Candidate-by-candidate notes on a minibinder for YjjG

The target is the 5'-nucleotidase YjjG from Flavobacteriaceae, in a sequence that may be one domain of it: MKIKNITDVFFDLDHTLWDFDKNSALTFEKIFEINKIEVEINKFLDIYLPINLNYWKLYREDKVSKETLRFGRLNDAFLALEVEVNREVIDKLSDDYIEHLSSFNHLFDNTFEILDYLNETTVYIL
The binder is a 64-residue minibinder, and this is its starting sequence: MSDWMKELQSLLKKLQREAIDKDSSKKDFDDAKDEVKKVAEKHKGNAVARFAASMADHIYEGPV

Predicted structure:
Amino acid sequence: MKIKNITDVFFDLDHTLWDFDKNSALTFEKIFEINKIEVEINKFLDIYLPINLNYWKLYREDKVSKETLRFGRLNDAFLALEVEVNREVIDKLSDDYIEHLSSFNHLFDNTFEILDYLNETTVYIL
Amino acid sequence: MSDWMKELQSLLKKLQREAIDKDSSKKDFDDAKDEVKKVAEKHKGNAVARFAASMADHIYEGPV
């Protein structure tokens, strides 16, 4: 990769400096363990991630409520896996997801520290 | 880190939580997004500010 300035590096790396797939995988591993959901995480995420993106698009377009987004993205993924999970467990998974997502924010915090450091030391990269 | 960078971290964490909080409205989410962008605009040209603004725009696109 040819780097002309540090800002160009940051735009190219925003997806690697904040890895949503890794954060989602760790969070779902934890909440599935807590709620005794026995599915292979990578198989779940392969199905869940495109469903989640579509629900967010619909929510942005005012076509679904936030309640429908929260429930539907998990329920649709479990239905596609042919795993029966009742409403009460899906609701608890949604609440647990929010609670445990913050425990993986170290990647997010580290990204700010890295960008702050690189922004102050642009001479070293040239 | 400066105080405005710590403020952006906190605002982005708030935005992420409001994206999936069942009691948050779409207006609450849009307001939280605007808070991130307002602080980032004061420091445009700084890489942290540009990254925070990009993250705020992409959270709607589905990472949470």
Everything below, structures and outcomes alike, was computed; no assay has tested any of it.

1. The first candidate carried the mutation Q9E, with the starting design as the baseline. Binder Q9 sat in helix 1 and packed against target F112. Predicted binding was essentially unchanged, so the baseline stayed. E9 still packed on F112 but now lay close to target D109, which carries the same negative charge. That repulsion may have offset any benefit, such as the new hydrogen bond from the side chain of binder K26 to the backbone of target R60.

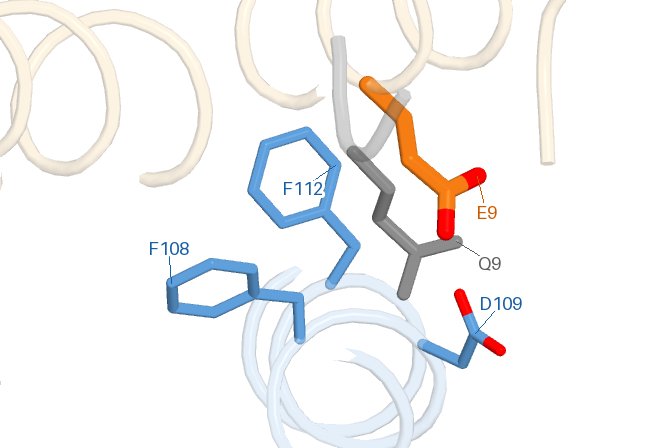
Close-up of Q9E, with the old side chain in gray, the new one in orange and target residues F108, D109 and F112 in blue. Only one of the repeated predictions is pictured each time, with dashes for its possible hydrogen bonds; a bond that most other predictions lack is treated as absent in the text.

2. The next candidate tested I20L, near the end of helix 1. I20 packed on target Y97 and I98, and its backbone hydrogen-bonded to target R70. The mutation is predicted to strengthen binding by a large margin, and L20 joined the baseline. The backbone bond and both packing contacts remained, while the leucine also reached target W56, L69 and R73. The two side chains are equally greasy but differently branched, so the likely gain is a better fit among these residues.

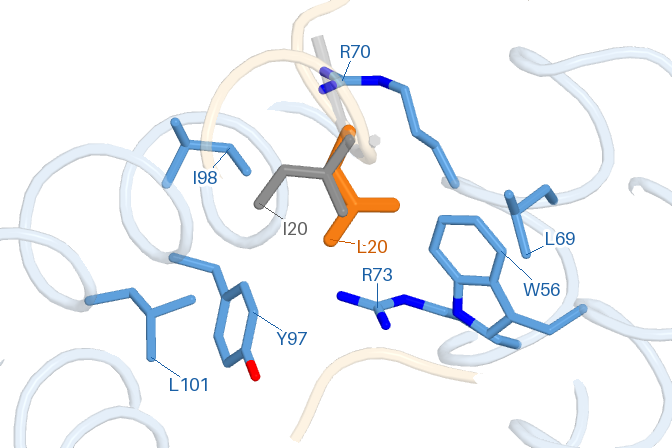
Close-up of I20L beside target residues W56, L69, R70, Y97 and I98.

3. K22P changed the loop just after helix 1. In the new baseline, the K22 side chain formed a salt bridge with target D95. Predicted binding was far weaker, and the baseline kept its lysine. The model could not place this candidate reliably, so there are no new contacts to read. One plausible cost is the salt bridge, since proline has no charge to offer D95.

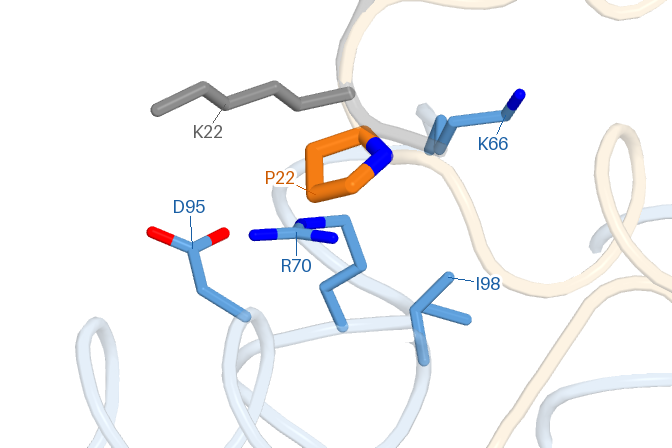
Close-up of K22P, the variant laid onto the earlier design's pose, with target residues K66, R70, D95 and I98.

4. F29W enlarged an aromatic residue in helix 2. F29 packed on target W56 and Y59. Predicted binding was about level with the baseline, which was retained. W29 held both contacts and added target R60, but elsewhere L20 lost L69 and K22 lost its salt bridge with D95. Either aromatic ring seems able to serve here, with the larger one's extra contact perhaps balanced by those losses.

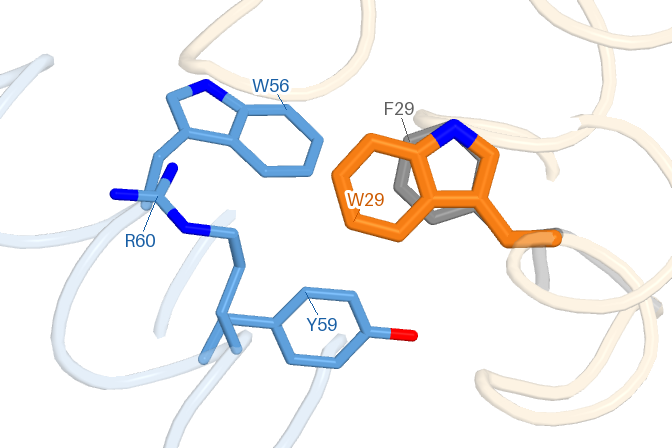
Close-up of F29W with target residues W56, Y59 and R60.

5. This candidate combined M55E/E61I, both in helix 3. M55 packed on target F20 and F108, while the backbone of E61 hydrogen-bonded to target R60. The pair is predicted to weaken binding severely, and the baseline stood. No dependable arrangement of the complex emerged. A charged glutamate is a poor match for two phenylalanines, which may explain part of the loss, but the pair does not show how much each mutation contributed.

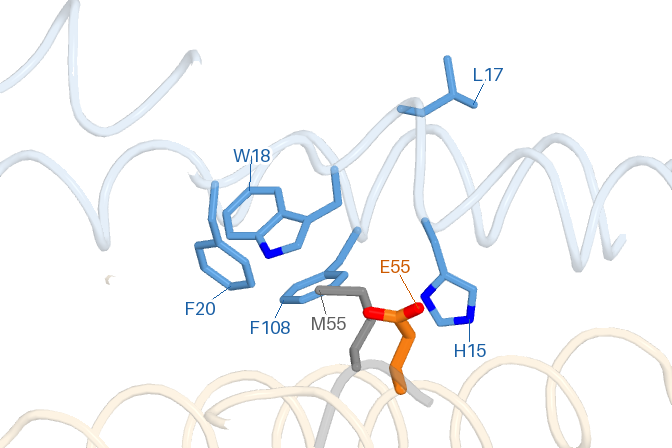
Close-up of M55E with target residues H15, L17, W18, F20 and F108.

6. L20R/Y60F paired a mutation in helix 1 with one in helix 3. L20 packed on target W56, L69, R73, Y97 and I98, and its backbone bonded to R70; Y60 packed on target R60. Predicted binding was much weaker, leaving the baseline in place. Again the model settled on no reliable pose. Arginine would bring positive charge close to target R70 and R73, a likely source of repulsion, though the effect of Y60F cannot be separated out.

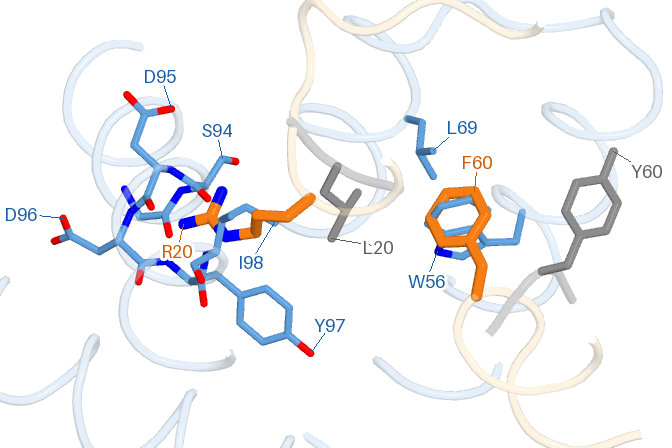
Close-up of L20R/Y60F, the variant laid onto the earlier design's pose, near target residues W56, L69, Y97 and I98.

7. H58R altered helix 3. The H58 side chain packed on target F20 and hydrogen-bonded to target D21. The result was no clear change in predicted binding, and histidine remained in the baseline. R58 kept its packing on F20 and exchanged the bond to D21 for a salt bridge with target D14. One polar partner had replaced another, which may be why the balance hardly moved.

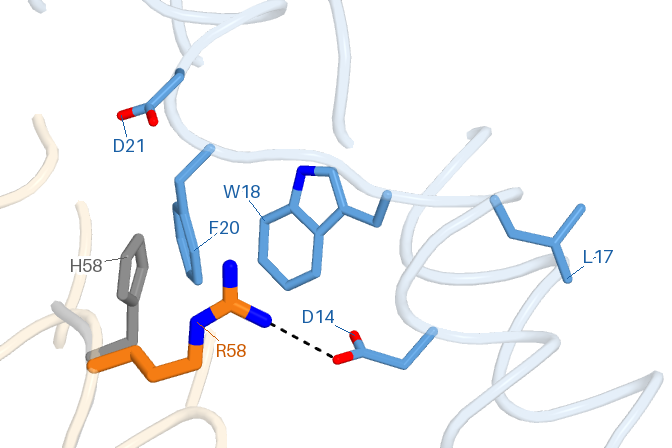
Close-up of H58R with target residues D14, W18, F20 and D21.

8. A19V/E61D joined a mutation in helix 1 to one in helix 3. A19 packed on target W56, and the backbone of E61 hydrogen-bonded to target R60. Predicted binding was weaker, so neither mutation was carried forward. V19 still packed on W56 and gained a backbone bond to target K66, while D61 kept its bond to R60. However, L20 lost both W56 and L69. The bulkier valine may have crowded its neighbor, but the two mutations were not tested apart.

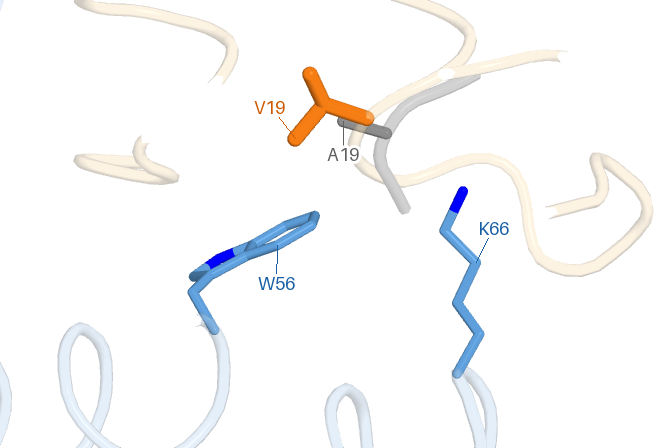
Close-up of A19V with target residues W56 and K66.

9. P63E changed the loop that follows helix 3. P63 packed on target W56, and its backbone hydrogen-bonded to target N52. This candidate is predicted to strengthen binding plainly, and E63 entered the baseline. The glutamate packed on target F20 instead, while neighboring V64 moved onto W56. L20 gave up I98, and K26 lost its side-chain bond to the backbone of R60. This mix of gains and losses does not clearly account for the improvement.

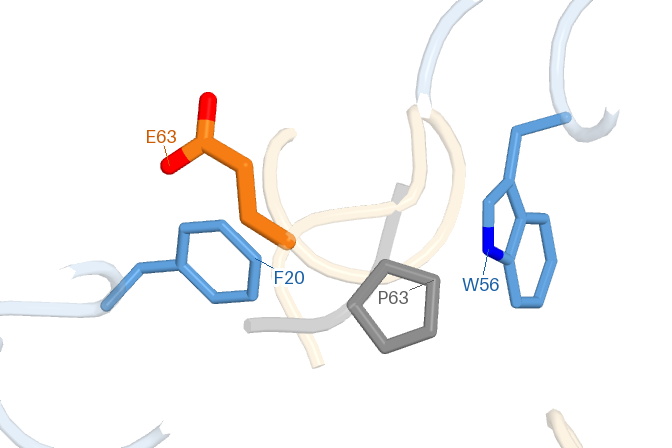
Close-up of P63E with target residues F20 and W56.

10. S24A trimmed a side chain in the loop between helices 1 and 2. S24 met target K66 twice, through a backbone hydrogen bond and through one from its side chain. Predicted binding stayed roughly where it was, and so did the baseline. A24 cannot make the side-chain bond, but its backbone bond to K66 survived. That surviving bond may be enough to hold this part of the loop.

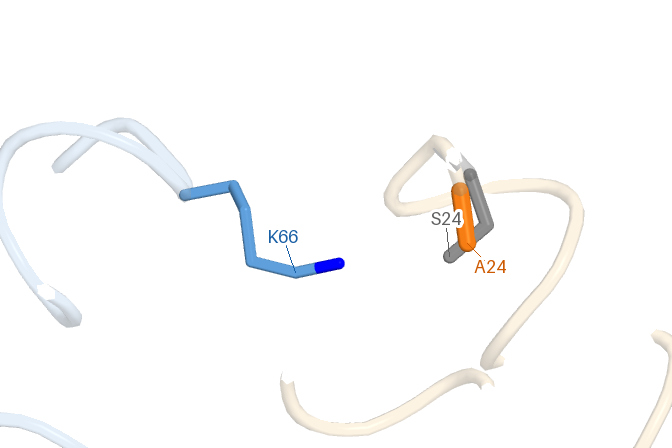
Close-up of S24A with target residue K66.

11. L20I/V64H combined helix 1 with the binder's final residue. L20 packed on target W56, L69, R73 and Y97, with a backbone bond to R70; V64 packed on W56, and its backbone bonded to Y97. Predicted binding was far weaker, and the baseline was kept. No trustworthy pose was available to compare. Going back to isoleucine undid a change that had helped earlier, and histidine is more polar than valine beside W56. Which of the two mattered more is unknown.

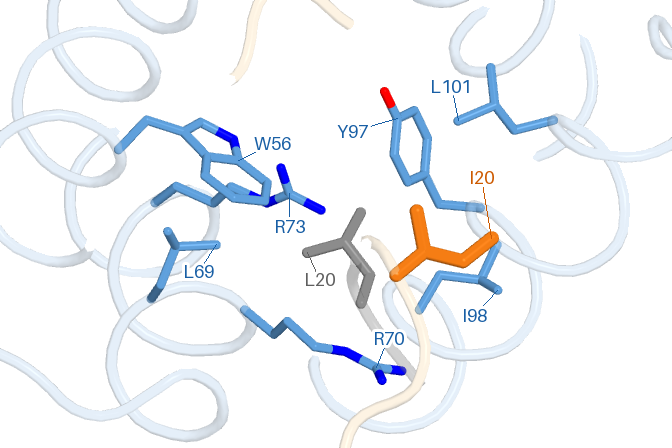
Close-up of L20I with target residues W56, L69, R70, R73 and Y97.

12. E61W, in helix 3, was tested on its own. The backbone of E61 hydrogen-bonded to target R60. The mutation is predicted to weaken binding drastically, so glutamate stayed in the baseline. The model gave no convincing placement for the tryptophan. The substitution removes a negative charge near positively charged R60 and adds a great deal of bulk; either could be to blame.

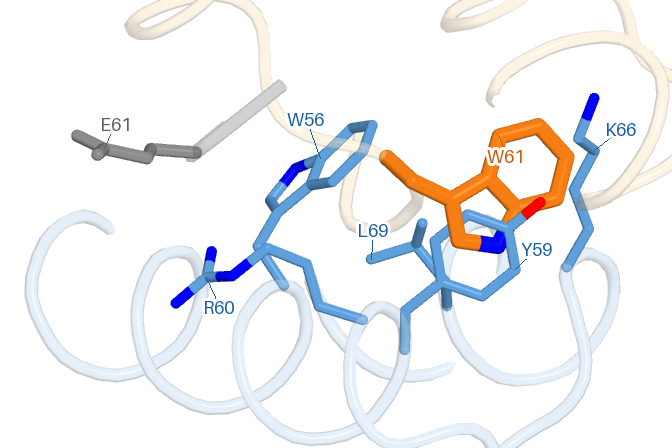
Close-up of E61W, the variant laid onto the earlier design's pose, with target residues W56, Y59, R60 and K66.

13. Q9L/H58R brought together helix 1 and helix 3. Q9 hydrogen-bonded to target D109 and packed on D109 and F112, while H58 now made only slight contact with target D14 and H15. Predicted binding was stronger, and both mutations joined the baseline. L9 packed on F108, D109 and F112. R58 formed a salt bridge with D14, bonded to the backbones of D14 and W18, and packed on H15. Greasy leucine suits the two phenylalanines, but Q9L was never tried alone. H58R alone had made little difference on an earlier baseline, so the credit stays shared.

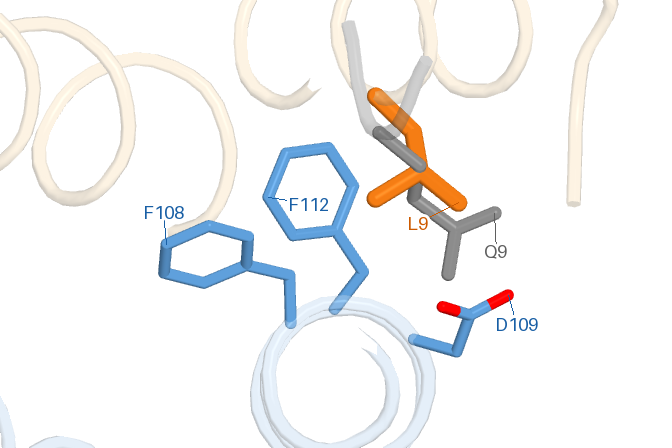
Close-up of Q9L with target residues F108, D109 and F112.

14. R17E reversed a charge in helix 1. R17 had no lasting contact with the target. Predicted binding barely moved, and the baseline was unchanged. E17 made no lasting contact either. With the side chain away from the target, its charge appears to matter little to the interface.

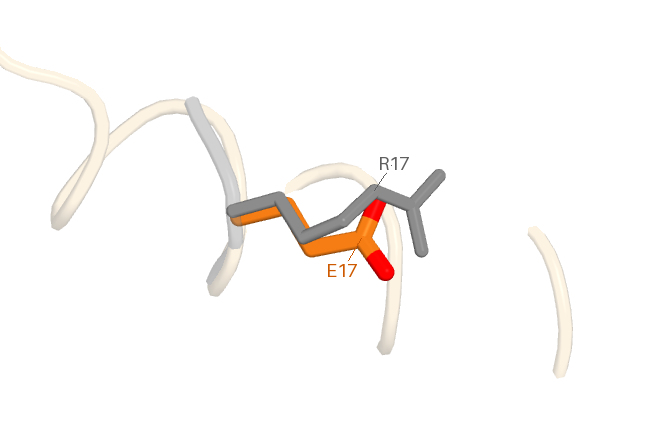
Close-up of R17E, where no target residue is near enough to be drawn.

15. A19G removed the small side chain at position 19 in helix 1. The backbone of A19 hydrogen-bonded to target K66. Predicted binding was far weaker, and alanine held its place in the baseline. The pose could not be trusted, so the fate of that bond is unknown. Glycine makes helices more flexible, which may have loosened this stretch of the binder.

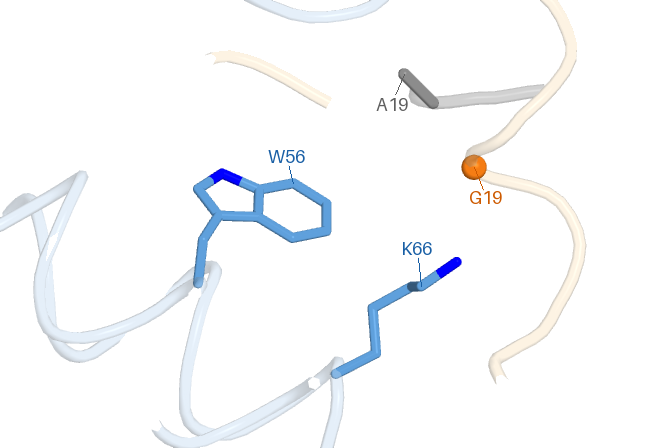
Close-up of A19G with target residues W56 and K66.

16. G62I put a branched side chain into the loop after helix 3. The backbone of G62 hydrogen-bonded to target N52. The mutation is predicted to weaken binding greatly, and the baseline kept its glycine. I62 had no lasting contact with the target. A19 lost its backbone bond to K66, F29 lost Y59 and F51 lost W18, although S24 gained a backbone bond to K66. The added bulk probably disturbed a tight spot.

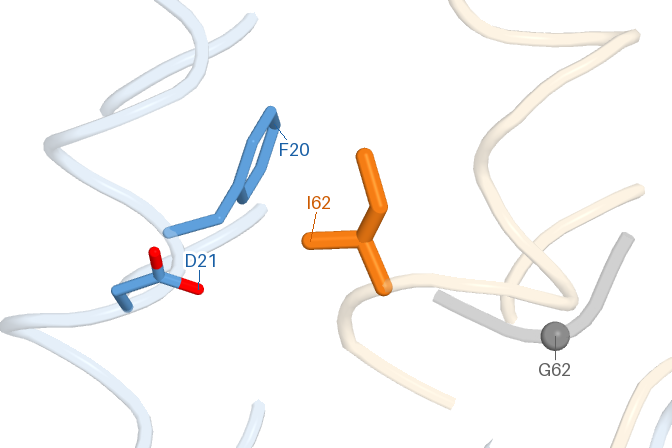
Close-up of G62I, the old binder laid onto the new pose, with target residues F20 and D21.

17. A19L/E63S changed helix 1 and the loop near the binder's end. The backbone of A19 bonded to target K66, and E63 packed on target F20. Predicted binding fell sharply, and the baseline remained. L19 packed on W56 but lost the bond to K66, while S63 only grazed target D21. R58 also lost its bonds to the backbones of D14 and W18. M55 and V64 picked up F20, evidently without making up the difference. Leucine's size may have shifted the helix, but the shorter serine could have contributed too.

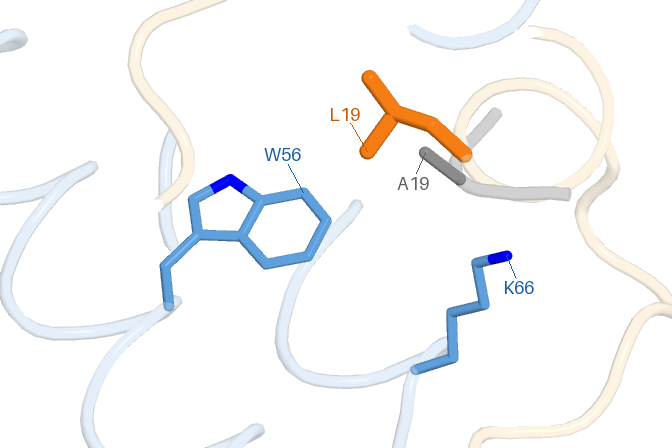
Close-up of A19L with target residues W56 and K66.

18. A47K extended a side chain at the start of helix 3. A47 packed on target L115. Predicted binding was much the same, and alanine stayed in the baseline. K47 packed on L115, L118 and N119; its side chain bonded to the backbone of L118, and its own backbone bonded to N119. Q16 lost F108 in return. The contacts alone do not explain why so many additions brought no predicted gain.

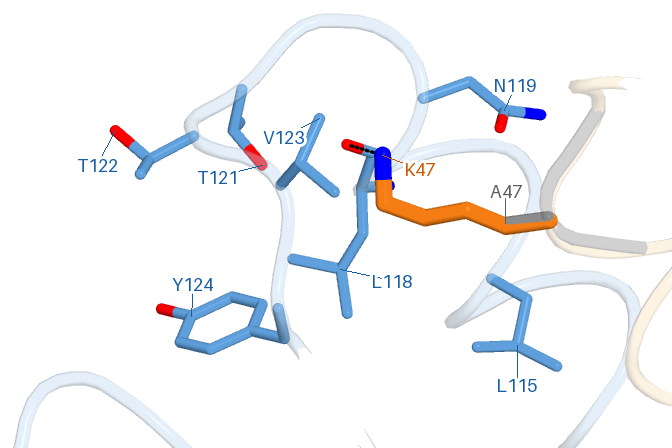
Close-up of A47K with target residues L115, L118, N119 and Y124.

19. K22P was tested again, now on a baseline with L9, R58 and E63. This time K22 only packed on target R70 and had no salt bridge with D95. The mutation is predicted to strengthen binding plainly, and P22 was carried into the baseline. Proline still packed on R70, and the backbone of V64 gained a bond to Y97. F51 exchanged W18 for L17, while S54 and R58 each lost a bond to D14. With no salt bridge to give up, losing the lysine may have cost less than before.

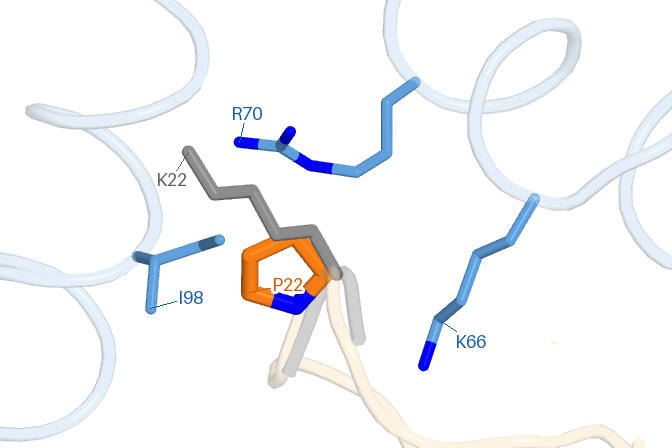
Close-up of K22P with target residues K66, R70 and I98.

The overall best was this last candidate, which combines Q9L, I20L, K22P, H58R and P63E. It is predicted to bind far more strongly than the starting design. Its sequence: MSDWMKELLSLLKKLQREALDPDSSKKDFDDAKDEVKKVAEKHKGNAVARFAASMADRIYEGEV

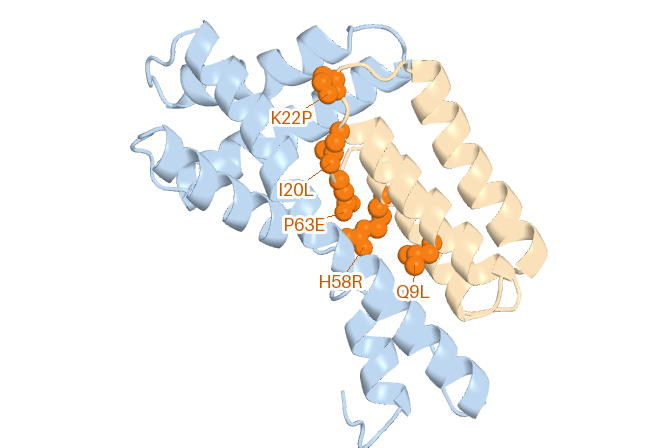
The whole final complex, with the target in pale blue, the binder in pale orange and the side chains that differ from the start as orange spheres.

What this target wants, as far as the predictions show, is a greasy core with charges placed around it. Target F108 and F112 are covered by L8, L9, L12, V48, F51 and M55, and the predictions favor nonpolar side chains there. Glutamate at 9 was merely neutral, and glutamate at 55 failed in company with another mutation. Position 20 favors leucine: replacing isoleucine with it gave a large predicted gain, while arginine and a return to isoleucine both came with heavy losses, each alongside a second mutation. Position 29 accepts phenylalanine or tryptophan against W56 and Y59.

Charge works best opposite its partner. K13 pairs with target D109 and K26 with D62, so both lysines are worth keeping. Arginine at 58 is less certain, because its contacts with the target were no longer evident in the final model.

Several positions call for restraint. Alanine at 19 is the safest choice: glycine alone was much worse, and valine and leucine did poorly in pairs. Glycine at 62 should not be given bulk. Glutamate at 61 should stay, since tryptophan alone was very damaging, and the losses with isoleucine and aspartate came in pairs. Glutamate at 63 was favored over proline, while serine there remains unresolved.

Proline at 22 depends on its surroundings, having failed on one baseline and helped on another, so it deserves retesting whenever nearby residues change. Positions 17, 24 and 47 tolerated the mutations tried, which makes them better places to adjust other properties than to seek affinity.